The target is the restriction endonuclease AspBHI N-terminal domain-containing protein from Bacteroidota, possibly a single domain of it.

Target sequence: MDKVIQFESLKDSDLIKGATYKGGRIPNLSSEPISKLLPVGNQSGIRFSGSSLSPKLIVLYTTFKDNDWPDELISNKVIYYGDNKSPGKEIHDLPGNQVLRSIFNNFYLKKEYPLILLFSKGLAGFDRIFHGVLKPGYNGLNEMEDLIAVWKTKKEERFQNYKAVFTILPTEIVKRKDIESLIK

Starting minibinder: HEIPEEADFASKKEMQAYARSLKKELERAAGGKQPARFFLEQDDDSSLLTVFFGEYAYEYRAPRD

The predicted pose of the binder on its target:
């Protein structure tokens, strides 16, 4: 039985791999739990604290239900698509893809990356499931394949988006005190 | 021997192997003070790998996968 954390307890809660974080009862974005758990926004797939060029903390959120941009979780391998999902903008015009590029650049140049957390849509309402802490890349892939700019066509216009690969780490719990040290 | 600014490869694997060697050569020649960076693009049929090094960009092409 996976743990369930009530909306009223979110500010004091650890992040526990596999736990469900319940949404609030009000039918608007104030009921979204990730922004109560972490110093990030309550919208978008890619959320972060700090700047898109030097983020302190990153949240990836997915429904797993977008057939055009099929985010995947298979065992401990994650495929996550960036935020440039329609024609009309360049691949780095939006902050989500800027964050993705920054993560992988920093990882390969310095062997450093910020805390990266994966959540998905839960069973009902604004409920969210925490899947764990992510590391850029996956064993067996090289640095040329971990972040790929894929071309798509919609409405007869070509554009690019990122396809990023991550590994879910064995870390089971992110402690509240460690989250609060990032807020300071 | 000159490094081609553009080249086609019979396979993605060969292109990537060449690019890894090129990265080592470029970075060694710069005394480790300037990194070489990769940017891989894919469409339905092909891959385009750009190797950025300082002001230079080397563009290499191969079939997809």
């Amino acid at each position: 039985m996976d743990k369930v954390i009530q909306f009223e307890s979110l500010k004091d809660s650890d992040l526990i791999k596999g736990a469900t974080y319940k949404g609030g009862r009000i039918p608007n974005l104030s009921s979204e739990p990730i922004s109560k758990l972490l110093p990030v926004g309550n919208q978008s797939g890619i959320r972060f604290s700090g700047s898109s060029l030097s983020p302190k903390l990153i949240v990836l959120y997915t429904t797993f239900k977008d057939n055009d941009w099929p985010d995947e979780l298979i065992s401990n391998k994650v495929i996550y698509y960036g935020d440039n999902k329609s024609p009309g903008k360049e691949i780095h015009d939006l902050p989500g893809n800027q964050v993705l590029r920054s993560i992988f650049n920093n990882f390969y140049l310095k062997k450093e990356y910020p805390l990266i957390l994966l959540f998905s849509k839960g069973l009902a309402g604004f409920d969210r499931i925490f899947h764990g802490v992510l590391k850029p890349g996956y064993n067996g892939l090289n640095e040329m394949e971990d972040l790929i700019a894929v071309w798509k066509t919609k409405k007869e216009e070509r554009f690019q988006n990122y396809k990023a690969v991550f590994t879910i780490l064995p870390t089971e719990i992110v402690k509240r005190k460690d989250i609060e040290s990032l807020i300071k | 021997h000159e490094i081609p600014e553009e080249a086609d490869f019979a396979s993605k694997k060969e292109m990537q192997a060449y690019a890894r060697s090129l990265k080592k050569e470029l970075e060694r020649a710069a005394g480790g003070k300037q990194p070489a960076r990769f940017f891989l693009e894919q469409d339905d049929d092909s891959s385009l790998l750009t190797v950025f090094f300082g002001e230079y960009a080397y563009e290499y092409r191969a079939p997809r996968d």

The structures are computed, so every effect on binding is a prediction rather than a measurement.

## Mutant 1: R37A

Predicted binding strength for R37A seems level with the starting design. Binder Arg37, on strand 2, hydrogen-bonds to target Asn105 and rests against Leu109, but also sits near the positive target Arg101. Alanine gives up both the contacts and the likely repulsion, which may roughly cancel. Arg37 stays.

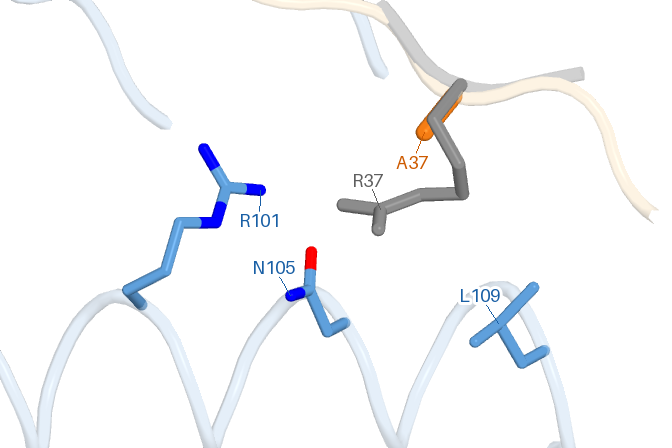
R37A beside target Arg101, Asn105 and Leu109, with the old side chain gray, the new one orange and target residues blue. Here and below, any dashes link polar atoms that lie close in one sampled model; only those that persist from model to model count as bonds in the text.

## Mutant 2: Q16L+R20M

Under Q16L+R20M, the predicted affinity moves upward. On binder helix 1, Leu16 loses glutamine's hydrogen bonds to target Asn142 and Glu145 but still lies against Met144 and Glu145. Binder Met20 keeps arginine's contact with target Met144 and adds Glu143, while binder Lys12, Ala19 and Leu40 gain packing. A snugger fit may explain the gain, though neither substitution is tested alone. Both are carried forward.

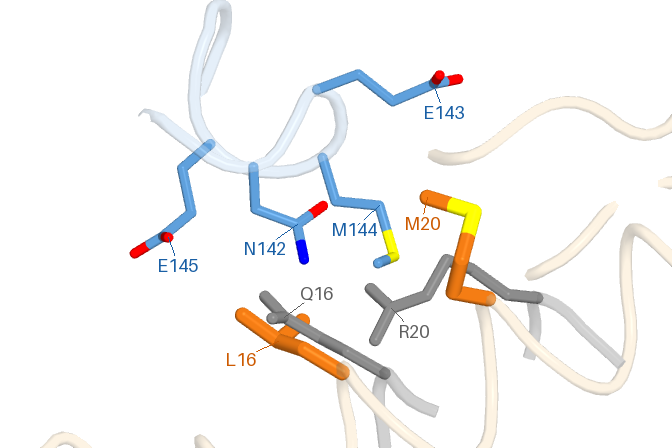
Q16L+R20M beside target Asn142, Glu143, Met144 and Glu145.

## Mutant 3: F39M+Q42F

F39M+Q42F seems to hurt predicted binding badly. In the best design so far, binder Phe39 lies against target Ala149 and Tyr162, and the backbone of binder Gln42 hydrogen-bonds to target Ala149 and Trp151. The mutant cannot be placed reliably on the target. Either substitution might disturb this strand pairing, and both are dropped.

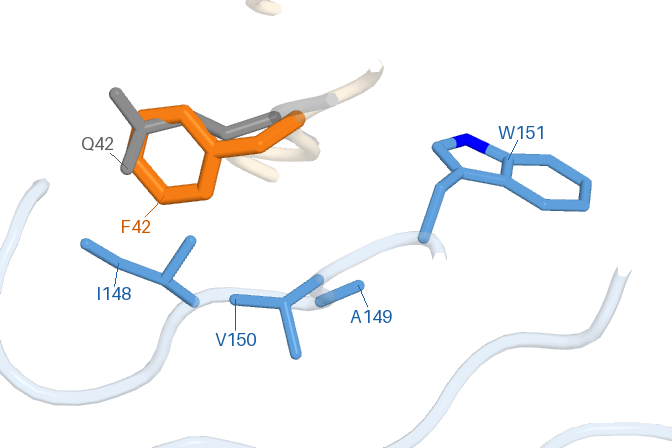
Q42F laid onto the earlier design's pose, with target Ile148, Ala149, Val150 and Trp151.

## Mutant 4: L16Q+D45E

Computed binding strength for L16Q+D45E seems level with the best design so far. Binder Gln16 recovers its hydrogen bonds to target Asn142 and Glu145, while some neighboring packing is lost, perhaps an even trade. Binder position 45, in a loop, makes no lasting contact with either side chain. Neither substitution is kept.

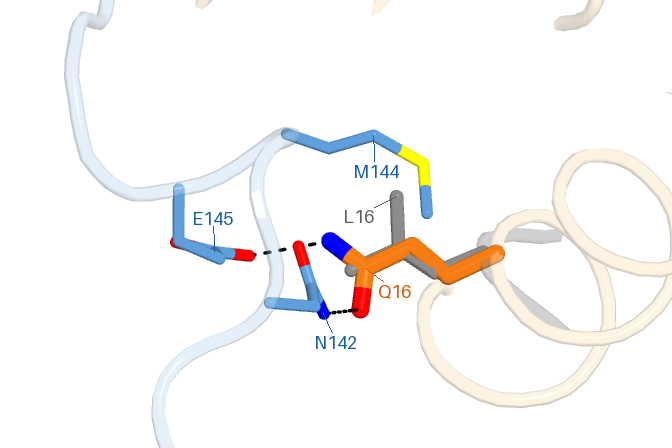
L16Q beside target Asn142, Met144 and Glu145.

## Mutant 5: E41D

Under E41D, the modeled affinity moves downward. Binder Glu41, on strand 2, hydrogen-bonds to target Trp151 and Gln160. Aspartate keeps the Trp151 bond and touches target Ala149, but loses Gln160. It has the same charge and is one carbon shorter, so reach probably matters here. Glu41 stays.

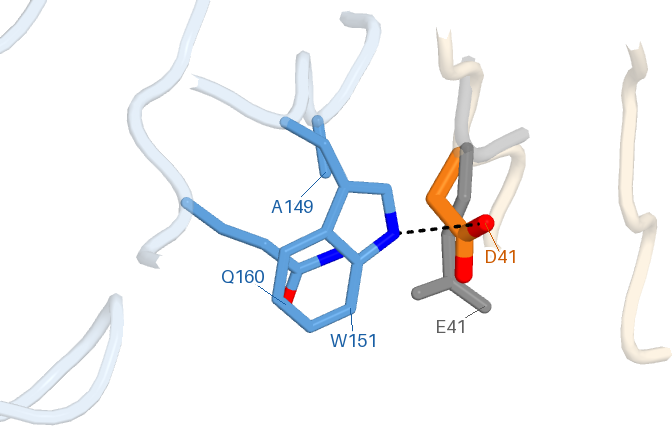
E41D beside target Ala149, Trp151 and Gln160.

## Mutant 6: K23Y+E41F

K23Y+E41F is predicted to hurt binding severely. Binder Lys23 only grazes target Glu143, whereas binder Glu41 makes side-chain hydrogen bonds that phenylalanine cannot. That makes E41F the likelier cause, but the substitutions come together and yield no trustworthy pose. Both are discarded.

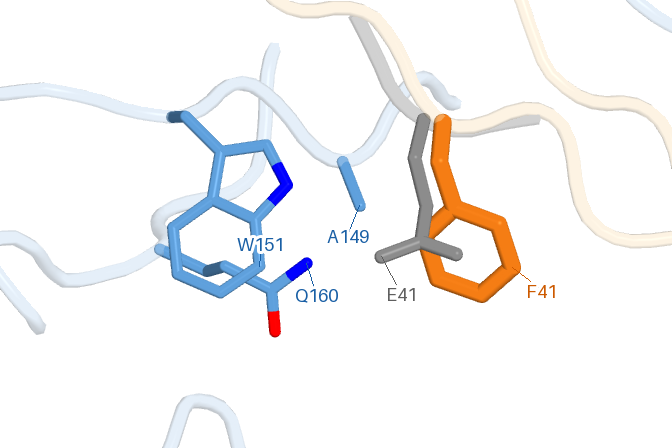
E41F with target Ala149, Trp151 and Gln160.

## Mutant 7: S47Y

Predicted binding strength for S47Y seems higher than for the best design so far. Neither serine nor tyrosine at this position on binder strand 3 touches the target steadily, and binder Gln42 loses its packing against target Ile148. The contacts do not explain the gain. Tyr47 is carried forward.

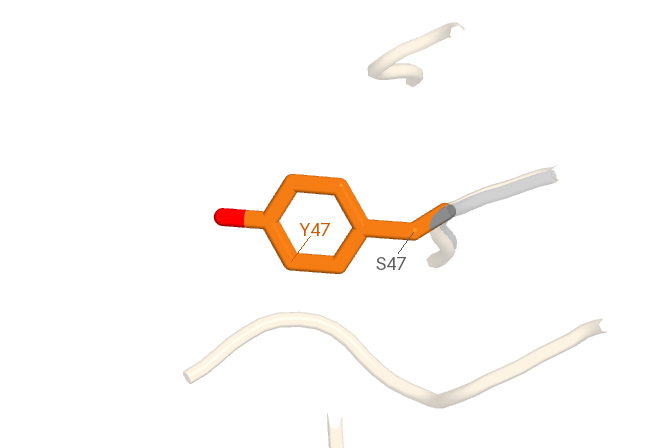
S47Y, with no target residue close enough to be drawn.

## Mutant 8: K23R+F39E

Under K23R+F39E, the expected affinity falls. Binder Arg23 gains a salt bridge to target Glu143 and a hydrogen bond to Tyr108, but binder Glu39 loses phenylalanine's contacts with target Ala149 and Tyr162. Replacing a ring with a charge on this largely nonpolar patch probably costs more than the arginine returns. Neither is kept.

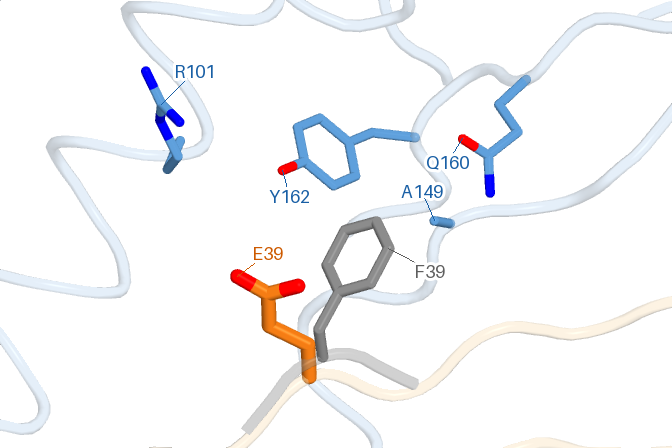
F39E with target Arg101, Ala149, Gln160 and Tyr162.

## Mutant 9: M20K

M20K seems not to matter for predicted binding. Binder Met20 rests against target Met144, which lysine only brushes. Close packing from this position therefore appears dispensable in this design. Met20 stays.

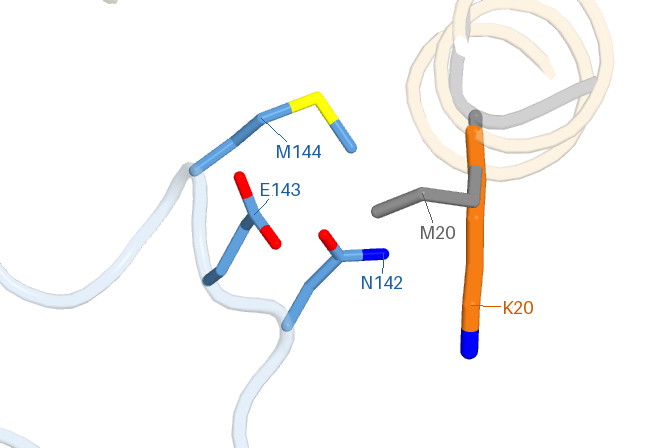
M20K beside target Asn142, Glu143 and Met144.

## Mutant 10: M20I

Modeled binding strength for M20I seems about equal to that of the best design so far. Isoleucine preserves the contact with target Met144, which binder Leu40 now touches too. The position apparently accepts a branched side chain without benefiting from it, and Met20 is retained.

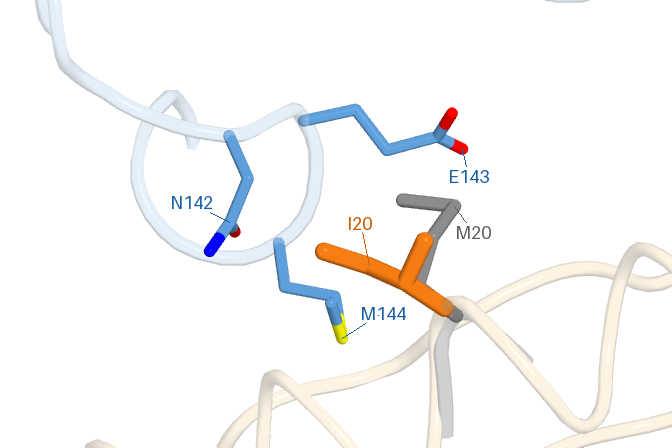
M20I beside target Asn142, Glu143 and Met144.

## Mutant 11: Y18R+A19G

Under Y18R+A19G, the computed affinity rises. Binder position 18 has no stable target contact before or after, and Gly19 loses most of alanine's contact with target Met144. However, binder Lys23 now reaches Met144, and binder Phe38 meets target Tyr108. Helix 1 may settle differently, though neither substitution can be credited separately. Both are carried forward.

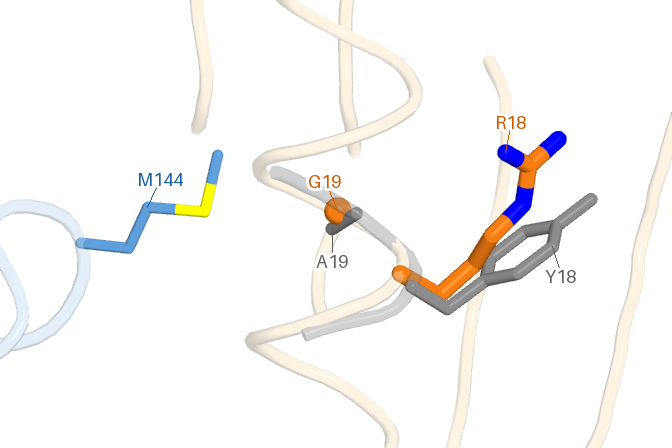
Y18R+A19G with target Met144.

## Mutant 12: M20K+R61F

M20K+R61F seems to hurt predicted binding. Binder Met20 lies against target Glu143 and Met144, whereas Lys20 only skims Met144, and binder Lys23 loses its contact there. Position 61, on binder strand 4, makes no steady contact either way. M20K alone is about neutral in mutant 9, so the cost may come from R61F or from the altered helix around Lys20. Both are dropped.

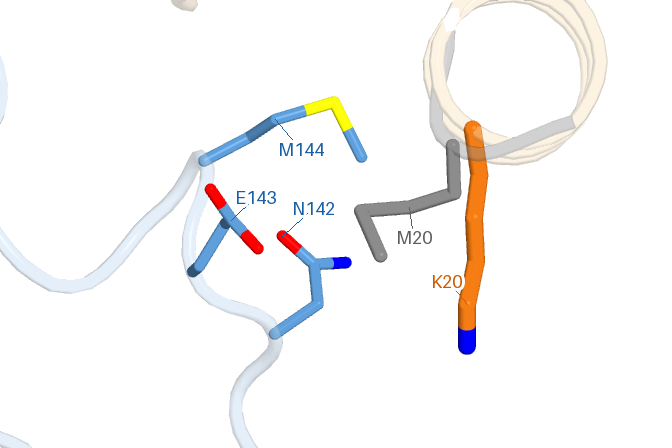
M20K with target Asn142, Glu143 and Met144.

## Mutant 13: L16H+E41D

Predicted binding strength for L16H+E41D seems far lower than for the best design so far. Beforehand, binder Leu16 touches target Asn142 and Glu145, and binder Glu41 bonds to target Trp151 and Gln160. The mutant has no dependable pose to compare. E41D is already unfavorable alone, and histidine may add to the damage. Neither is kept.

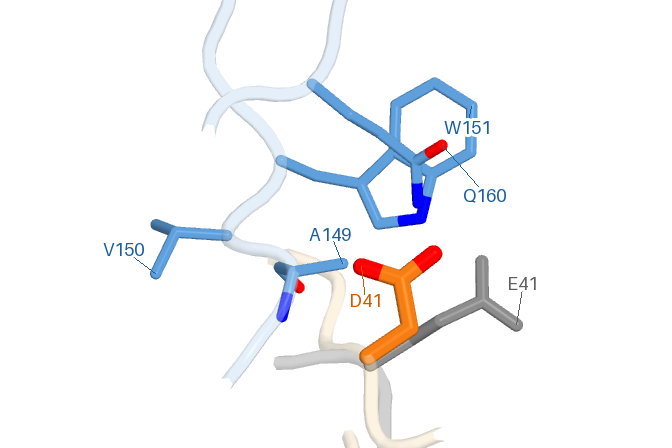
E41D laid onto the earlier design's pose, with target Ala149, Val150, Trp151 and Gln160.

## Mutant 14: L16H+M20D

Under L16H+M20D, the modeled affinity drops sharply. Binder His16 touches target Met144 and Glu145, but binder Asp20 loses nearly all of methionine's packing. The salt bridge from binder Lys12 to target Glu145 disappears, as does binder Lys23's contact with target Met144. A short, negative side chain plausibly suits this acidic helix poorly, although histidine may share the blame. Both are discarded.

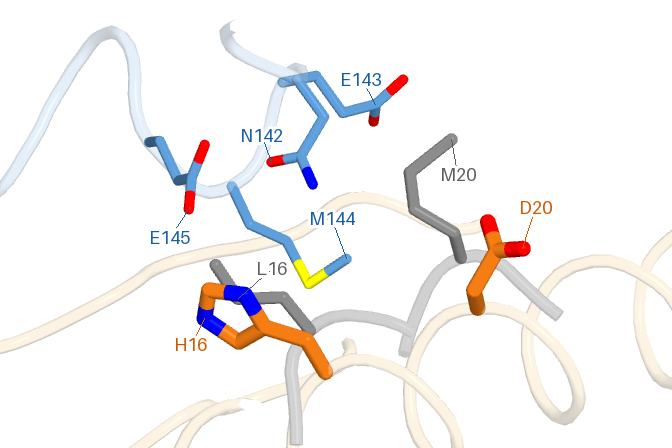
L16H+M20D beside target Asn142, Glu143, Met144 and Glu145.

## Mutant 15: E41G

E41G is predicted to hurt binding greatly. Glycine has no side chain to reach target Trp151 and Gln160, and its flexibility may also loosen binder strand 2. This single substitution leaves no convincing bound pose, which points to Glu41 as an anchor. Glu41 stays.

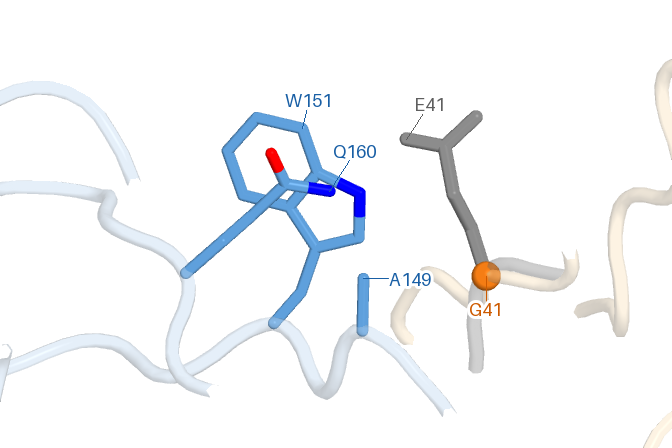
E41G laid onto the earlier design's pose, with target Ala149, Trp151 and Gln160.

## Mutant 16: Q42K

Expected binding strength for Q42K seems lower than for the best design so far. Binder Lys42 keeps the backbone hydrogen bonds to target Ala149 and Trp151, but brings a positive charge near target Lys163. Binder Leu16, Lys23 and Phe38 also lose some packing. Repulsion is a plausible cause, and Gln42 stays.

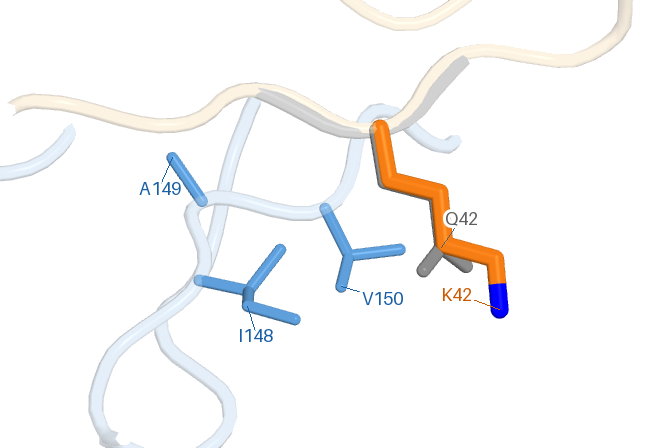
Q42K beside target Ile148, Ala149 and Val150.

## Mutant 17: L16E+F38V

Under L16E+F38V, the predicted affinity moves downward. Binder Glu16 gains a hydrogen bond to target Asn142 but puts a negative charge beside target Glu145. Binder Val38 still touches target Glu143 and Met144, yet loses the ring's contact with Tyr108. Repulsion, lost packing or both could be responsible. Neither substitution is kept.

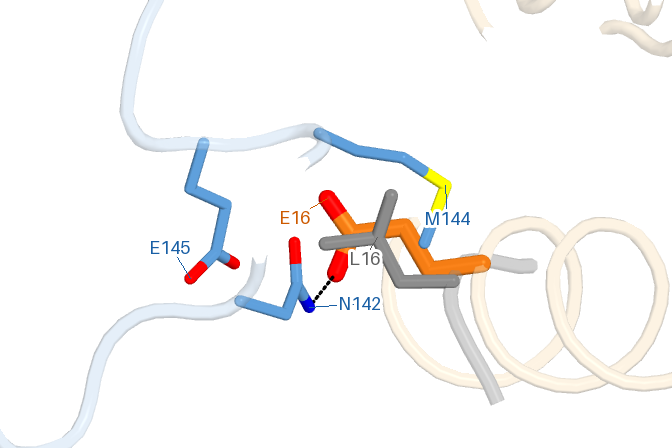
L16E beside target Asn142, Met144 and Glu145.

## The final design

The best design overall is mutant 11, which carries Q16L+Y18R+A19G+R20M+S47Y. It is predicted to bind far better than the start, with a confidently modeled interface.

Final sequence: HEIPEEADFASKKEMLARGMSLKKELERAAGGKQPARFFLEQDDDSYLLTVFFGEYAYEYRAPRD

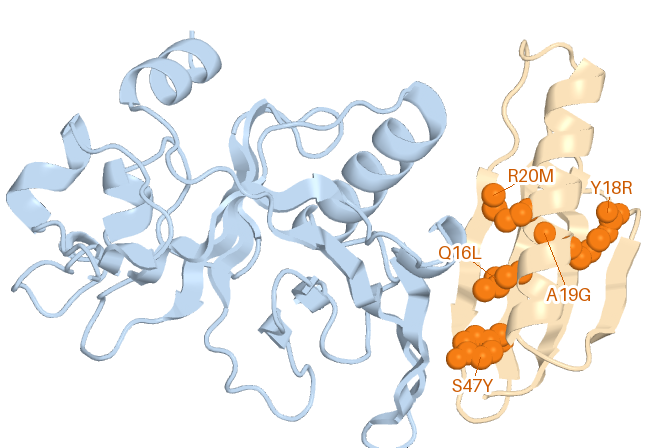
The final complex, with the target pale blue, the binder pale orange and side chains that differ from the start as orange spheres.

## What this target wants

The predictions favor a binder strand that pairs with target Ala149 and Trp151 through the backbone of binder Leu40 and Gln42. The clearest side-chain preference is glutamate at binder position 41, long enough to bond to both target Trp151 and Gln160. Aromatic rings appear useful at binder positions 38 and 39, though each is replaced only alongside another substitution. Binder Asp43 and Lys12 form salt bridges with target Arg158 and Glu145 respectively, but their importance is untested.

Against the target stretch from Asn142 to Glu145, the predictions favor packing from binder helix 1. Leucine or glutamine serves at position 16, and methionine at position 20, where isoleucine and lysine do about as well in an earlier design. Binder Tyr47 and the Arg18 and Gly19 pair are favored despite little direct contact.

The predictions argue against shortening or removing the side chain of binder Glu41, and against placing a positive charge near target Lys163. Less certainly, because the evidence comes from paired substitutions, they disfavor histidine at binder position 16 and acidic side chains at positions 16, 20 and 39.